Fitting a nanobody to a mycothiol-dependent enzyme

A surface that mixes aromatic and aliphatic side chains with charges and exposed loop backbone is an awkward thing to bind, because a partner has to cover the greasy parts without leaving polar groups buried and unpaired. That is the problem at this site on a maleylpyruvate isomerase family mycothiol-dependent enzyme from Actinomycetota. All structures and effects here come from computation, and none was measured at the bench.

The target sequence is: MPGRRQTRPPLVLPRTEVLEGIESSLTRFVGLVDSLSEQEWTAPTRCEGWQVRDVAGHVAGLFADVAVGRMRGQGLPEVTARQAAERHDRTPAEVAGELARAGRLCLRVLDGYDDDAWAARAPGGFPGPLRRAVLVLWYELYLHADDVRHALRRSSEHGPGLRASVVHVAETLGLWGWGPATLKLTDLEELPIRGGGPEVTGEPLDFLLTATGRRAPELMGLDKNVNVYREVVS

The starting nanobody (VHH) is: QVQLQESGGGLVQPGGSLRLSCIASGRTSSILKMGWFRQVPGKERTFVSGIYWRSGSTYYVNSVKGRFTISRDRAKNTVYLQMNSLKPEDTAVYYCAALGGSLFGQYWGQGTQVTVSS

Computed backbone of the complex, before any changes:
């Protein structure tokens, strides 16, 4: 065949890595929430209009909804607002306990799927393969733990959850036409978007925060279309 | 739930124009972005153009820049794709899509056929 350029496939994380990562990130998020004082619990966050308790309540509500198969509408602002509002007056221990229980049930259900099911269309009305739906759960755990850490002026964690979150947002960007581009982020594999293209360099956390509207895209030399989350309201 | 309904497809000669419409109904207040995708039989859907719902910022794949224009009318919950200077390679089923949040909130229409042929 003549020398046509080949499209580079996107990185797909192994099922066992994602499930183990969710379990680890869940344990860490539950521990973080359970440890919070009342002053920390009510601190404002970079999620506009949300205190730490609202962020934690949303995560607990997400896992509680998924645990009973309520997949439709997750991520919509009215659903996330309901999740937070329903838990607004709960203690850190109550929310941590709910998340631990819902998270264990989610993992038990997800462990019942094999690699073929992982690649197939997700149950419960999610528009895409199961692998992508489950990766979103890991992303939610990592990103919102970082929102809490940021509100409390604590350091961000770097590791498998950050990598998974970058993989998730890169895939979402590509699906919605951003790129082509090649992410060359510190200590990560190269991640092609739409087959690869102009290089984006920098720190993976900076990229994640940029792609989720928490950091100005200009700081990485990126355009405003890099955002896959809610539009920032000034 | 958001429901999307496309219209405006058809047969057109090369160099011609078509205007696609997509009406959104249901819980539309949560839409972050709307966009158009297209699919040739046997291939994956690919992105064509998108628009941020609140700000109106637009973006396009390079192959349609300068020929296609996306716009929206928030009062009618409608997004449009004006397609000018159509080429045979634009032949595809065109799907309207909405992204409502970063996670599970992707919604799709049923598609409308565009055929560019002499």

Numbering runs sequentially along each chain and follows no antibody scheme. Each mutant is made from the best design so far, the working design, and compared with it.

L103V shortens a side chain in the binder's CDR3. The starting design cannot be placed reliably on the target, so Leu103 has no contacts to report. The mutant scores above the start and becomes the working design. Val103 rests against target His168 and Thr172, and its compact shape may be easier to seat there.

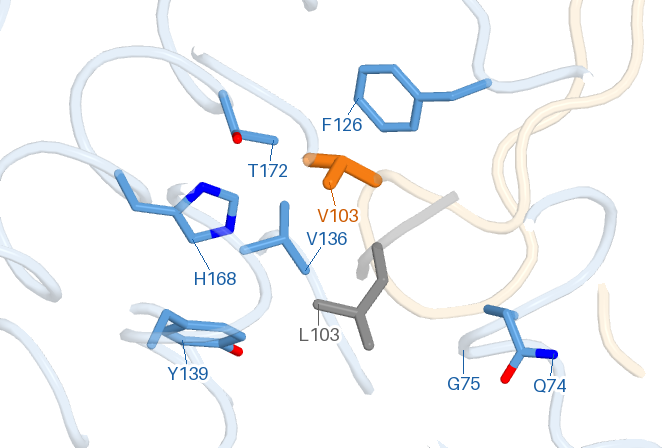
L103V near target His168 and Thr172, with the old side chain in gray, the new one in orange and target residues in blue. Throughout, dashed lines are the polar contacts of just the one model drawn; the description keeps to bonds found in a majority of the models.

Y52R replaces a CDR2 tyrosine that lies against target Lys224 and Asn225 and hydrogen bonds to their backbone and that of Asn227. Predicted affinity falls, so Tyr52 stays. The mutant has no dependable binding geometry, which suggests that in this background a flexible arginine cannot stand in for the ring.

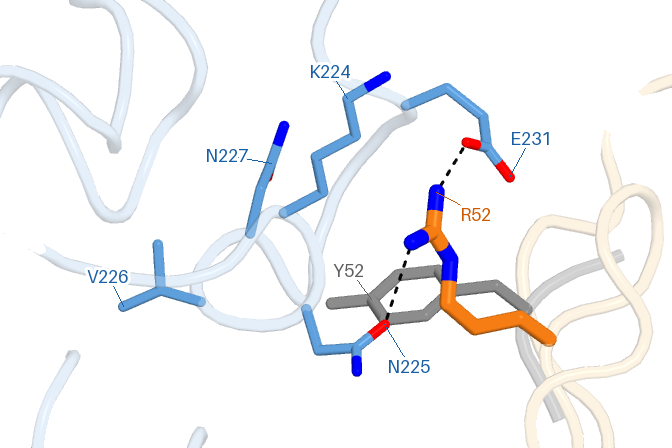
Y52R beside target Lys224, Asn225, Asn227 and Glu231.

R54H/L99F changes Arg54 in CDR2, which forms a salt bridge with target Glu231, and Leu99 in CDR3, which touches target Trp176. The pair is computed to be strongly unfavorable and is dropped. No clear pose remains. Lost charge or added bulk could each be responsible.

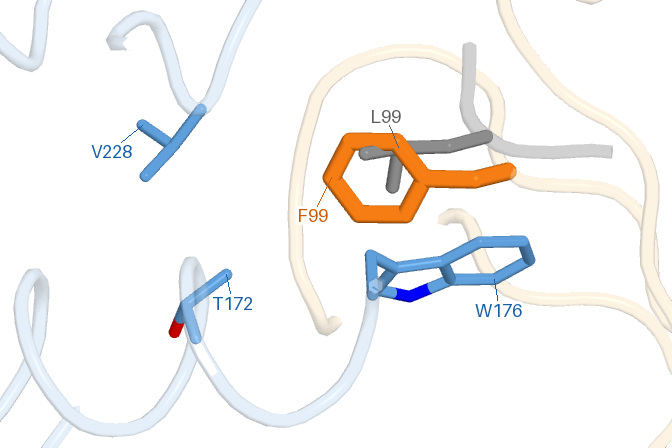
L99F with target Thr172, Trp176 and Val228.

Q106I puts a branched hydrocarbon in place of a CDR3 glutamine that leans on target Trp176. It is expected to hurt badly, and Gln106 is kept. The binder can no longer be placed with confidence, so apparently an aromatic neighbor is not enough to make this position suit isoleucine.

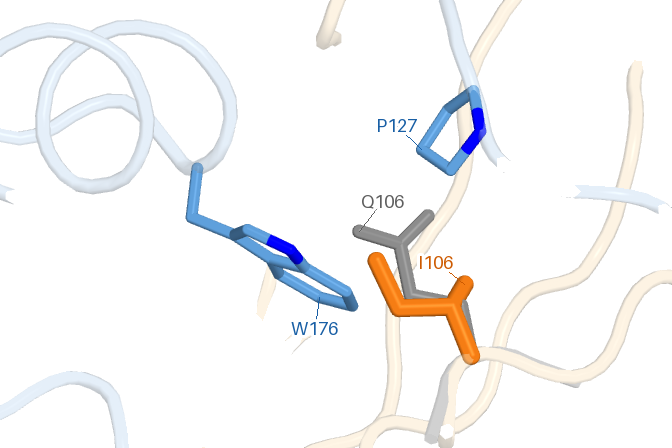
Q106I with target Pro127 and Trp176.

G105L adds a side chain to a CDR3 glycine whose backbone hydrogen bonds to the backbone of target Gln74. The mutant scores far below the working design and is set aside. Its pose is unresolved. Possibly the loop, as it sits at this stage, has no room for leucine.

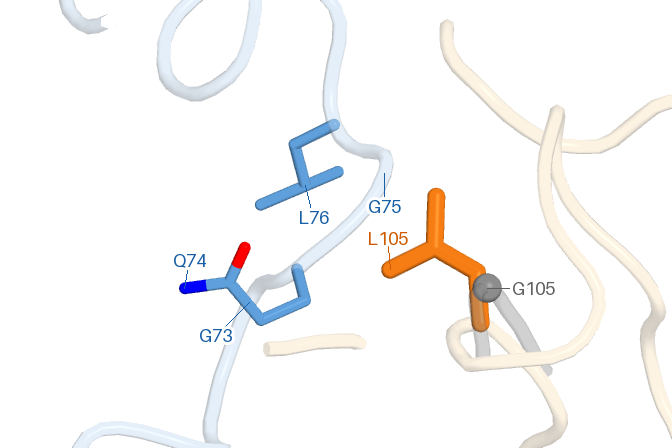
G105L along the target loop from Gly73 to Leu76.

L99I/G101N alters two CDR3 residues, Leu99 on target Trp176 and Gly101, which grazes target Gly75 and Tyr229. Predicted affinity falls sharply, and neither substitution is kept. Without a trustworthy pose, I can only guess that isoleucine fits the indole poorly or that asparagine crowds the loop.

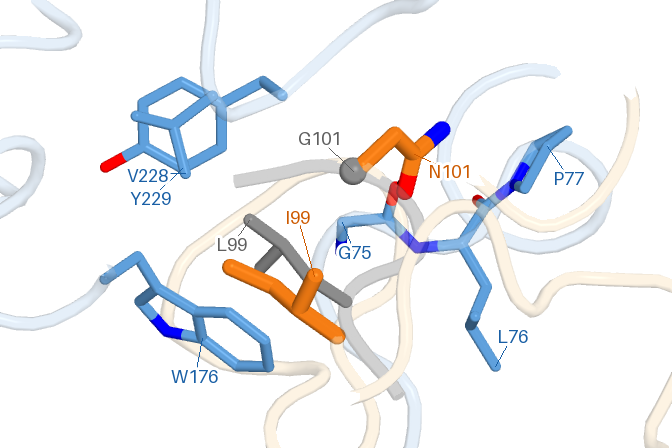
L99I/G101N among target Gly75, Trp176, Val228 and Tyr229.

Y52E/Y59I/G100I spans two loops. In CDR2, Tyr52 bonds to the target backbone around Asn225, while Tyr59 bonds to the backbone of target Trp176 and touches Gly177. In CDR3, Gly100 skims target Gly75, Leu76 and Pro77. Predicted affinity rises sharply, and all three substitutions enter the working design.

Ile59 now sits against target Gly177, Trp178 and Asn225, and Ile100 meets target Leu76, whereas Glu52 makes only glancing contact. Elsewhere, binder Arg27 gains a salt bridge with target Glu78, and binder Lys33 and Ser57 hydrogen bond to target Asn225. The gain may come from this broader refitting, and no single substitution can claim it.

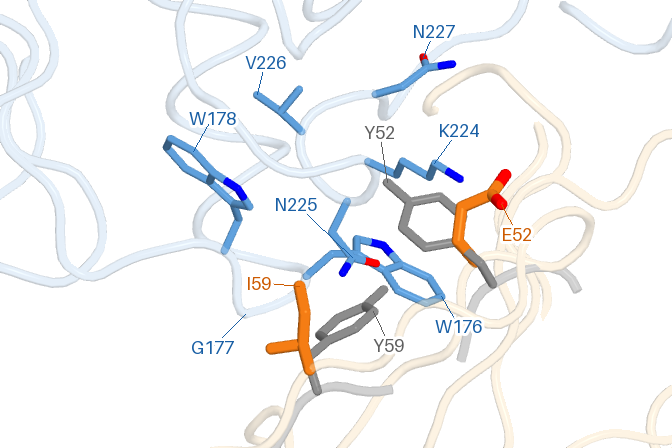
Y52E/Y59I with target Trp176, Gly177, Trp178, Lys224 and Asn225.

Y107N removes a CDR3 ring that only brushes target Gly73 and Leu76. The mutant scores about level with the working design, which keeps Tyr107. Asn107 finds no lasting partner, and binder Leu32 loses its contact with target Val228. The ring seems to contribute little in this pose.

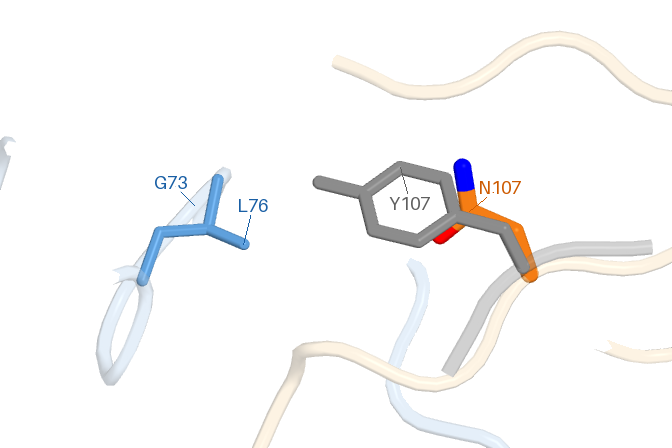
Y107N near target Gly73 and Leu76.

L99P/I100G/V103L reworks CDR3, where Leu99 touches target Trp176 and Val228, Ile100 touches target Leu76, and Val103 touches target Phe126, Val136 and His168. The combination is computed to be roughly neutral and is not adopted.

Pro99 still meets target Trp176, Gly100 makes only faint contact, and Leu103 lies on target His168 and Thr172. Target Glu78 trades binder Arg27 for Gln1 and Tyr107, and binder Ser30 comes off target Pro77. Gains and losses may cancel. Leucine is evidently tolerable at 103 in this company.

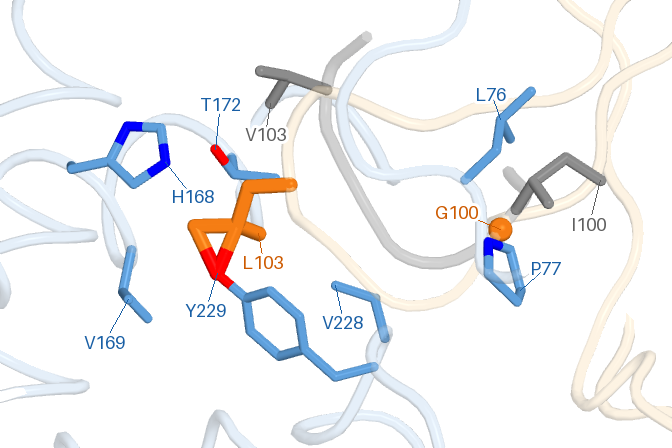
I100G/V103L with target Leu76, Pro77, His168 and Thr172.

S30G strips the side chain from a CDR1 serine resting on target Pro77. It is expected to help and is carried forward. Gly30 hardly reaches the proline, but binder Leu32 picks up target Arg230. A more pliable CDR1 may let that neighbor settle against the target.

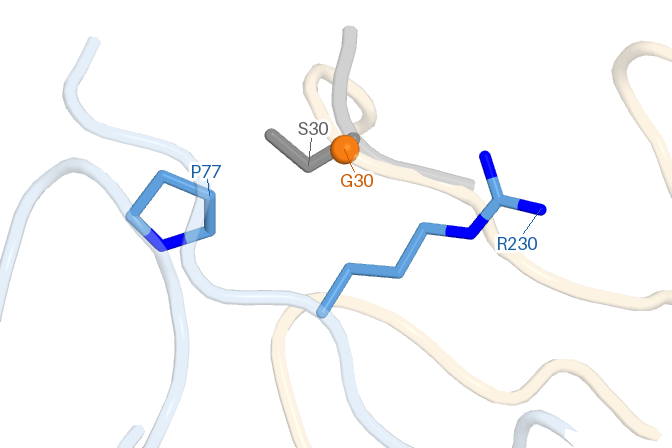
S30G with target Pro77 and Arg230.

G101M places a long side chain on the CDR3 glycine that lightly contacts target Gly75, Pro77, Tyr229 and Arg230. The mutant scores far below the working design, so Gly101 remains. No convincing pose is found. Together with the earlier mutant containing Asn101, this suggests that the position needs glycine's small size or backbone freedom.

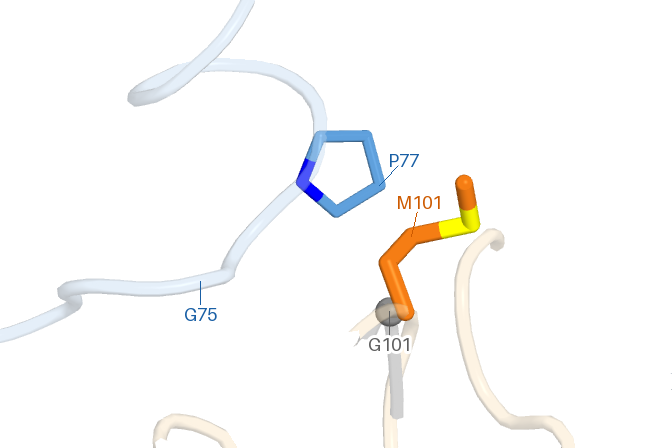
G101M next to target Gly75 and Pro77.

E52R/G105L changes two residues with marginal contacts, Glu52 near target Asn225 and Gly105 near target Gln74. The pair is computed to be favorable and joins the working design.

The pose shifts. Arg52 runs along target Asn225 and Asn227, hydrogen bonds to the backbone of Asn227 and Tyr229, and forms a salt bridge with Glu231. Leu105 covers target Phe126 and Pro127. Binder Thr58, Leu99 and Ser102 gain contacts with target Asn225, Thr172 and Gly75, respectively, while binder Lys33 loses its bonds to the target backbone and Arg27 its packing against target Glu78.

A guanidinium suits carbonyls and a carboxylate, and leucine suits nonpolar rings. Yet each substitution alone was computed to be unfavorable earlier. They may need each other, the intervening substitutions, or both.

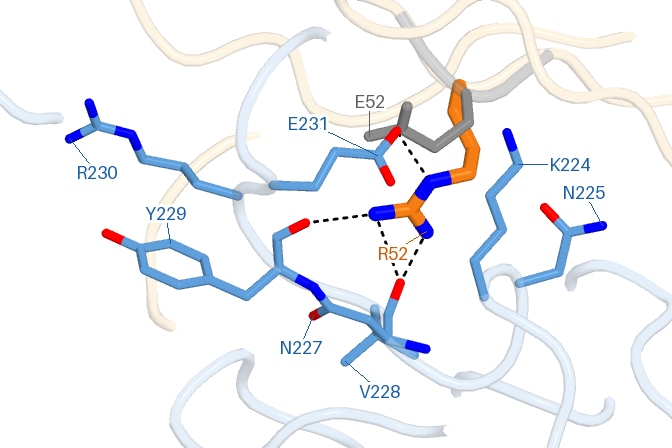
E52R with target Asn225, Asn227, Tyr229 and Glu231.

Q106I is tried in this new background, where Gln106 both touches target Trp176 and hydrogen bonds to it. Predicted affinity falls, and the glutamine stays. Ile106 keeps the packing but cannot make the bond, and binder Arg52 loses its bond to the backbone of target Tyr229. Isoleucine has now scored below glutamine in both backgrounds, so glutamine's reach and shape probably matter along with its polarity.

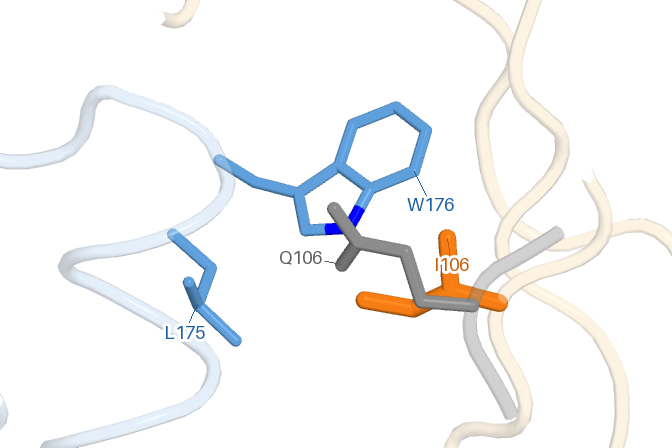
Q106I beside target Leu175 and Trp176.

R52Y restores the original tyrosine in place of the arginine that engages target Asn225, Asn227, Tyr229 and Glu231. It is computed to be strongly unfavorable, and Arg52 is retained.

Tyr52 bonds to the backbone of target Asn225 and touches Arg230, but the salt bridge is gone. Binder Thr58 also loses its bond to target Asn225, and binder Ser102 swaps packing against target Tyr229 for a hydrogen bond. This single substitution isolates the value of arginine in the shifted pose, plausibly through its charge, and reverses the earlier preference.

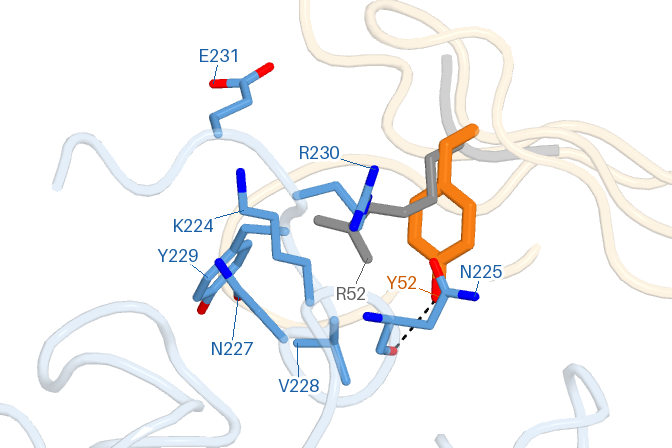
R52Y with target Asn225, Asn227, Arg230 and Glu231.

I100A trims the CDR3 isoleucine that lies against target Leu76. Predicted affinity rises, and the alanine is kept. Ala100 scarcely touches that leucine, and binder Arg52 loses its bond to target Tyr229. However, binder Arg27 regains packing against target Glu78, and Gln106 reaches target Leu175. Less bulk may let the surrounding residues seat better.

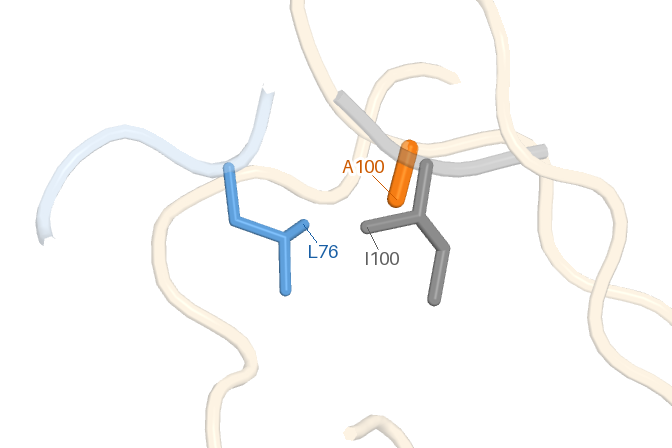
I100A beside target Leu76.

G35L enlarges a glycine at the end of CDR1 that is just within reach of target Trp176. It is expected to hurt severely and is discarded. The binder has no reliable placement, perhaps because leucine takes up space that the tryptophan needs.

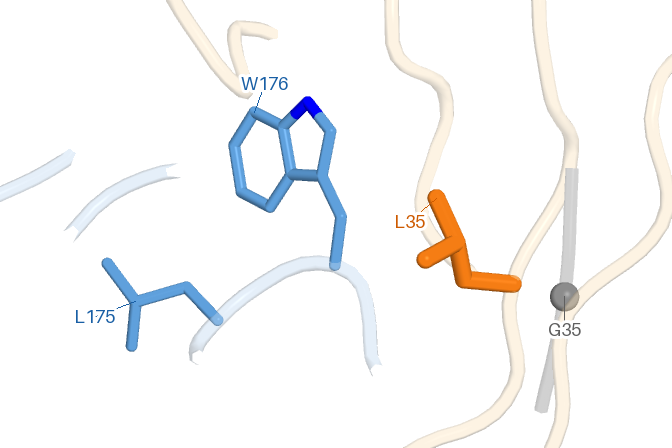
G35L near target Leu175 and Trp176.

The best design overall is therefore S30G/Y52R/Y59I/G100A/L103V/G105L relative to the start. It scores far above the starting nanobody, and its interface is predicted with confidence.

Its sequence is: QVQLQESGGGLVQPGGSLRLSCIASGRTSGILKMGWFRQVPGKERTFVSGIRWRSGSTIYVNSVKGRFTISRDRAKNTVYLQMNSLKPEDTAVYYCAALAGSVFLQYWGQGTQVTVSS

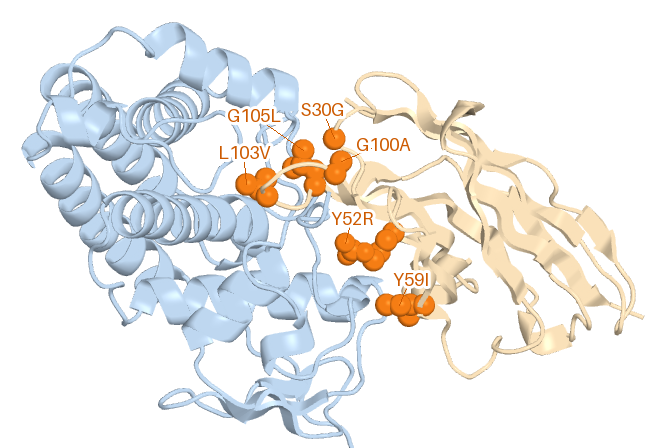
The whole final complex, with the target in pale blue, the binder in pale orange and side chains that differ from the start as orange spheres.

The predictions favor a binder that surrounds target Trp176 without crowding it. Binder Lys33, Ala97, Leu99 and Gln106 all contact that residue, as do Phe37 and Phe47 from the framework. Glutamine at 106 adds a hydrogen bond, and glycine at 35 probably leaves room. Next door, Ile59 covers target Gly177 and Trp178, though its contribution was never tested alone.

In CDR3, the favored side chains at 103 to 105 are nonpolar. Val103 meets target Val136 and Glu140, Phe104 lies among target Tyr139, His168, Thr172, Val228 and Tyr229, and Leu105 meets target Leu76, Phe126 and Pro127. Backbone hydrogen bonds from binder residues 102 to 104 accompany that packing. The target stretch from Asn225 to Glu231 calls for polar partners, notably arginine at binder position 52, supported by Ser55 and Thr58.

The predictions also favor staying small at binder positions 30, 100 and 101, with glycine, alanine and glycine. They argue against bulk at 35 or 101, isoleucine at 106 and, in the final pose, tyrosine at 52. Arg52 and Leu105 are favored only in the later background, so carry them over together and with their supporting substitutions.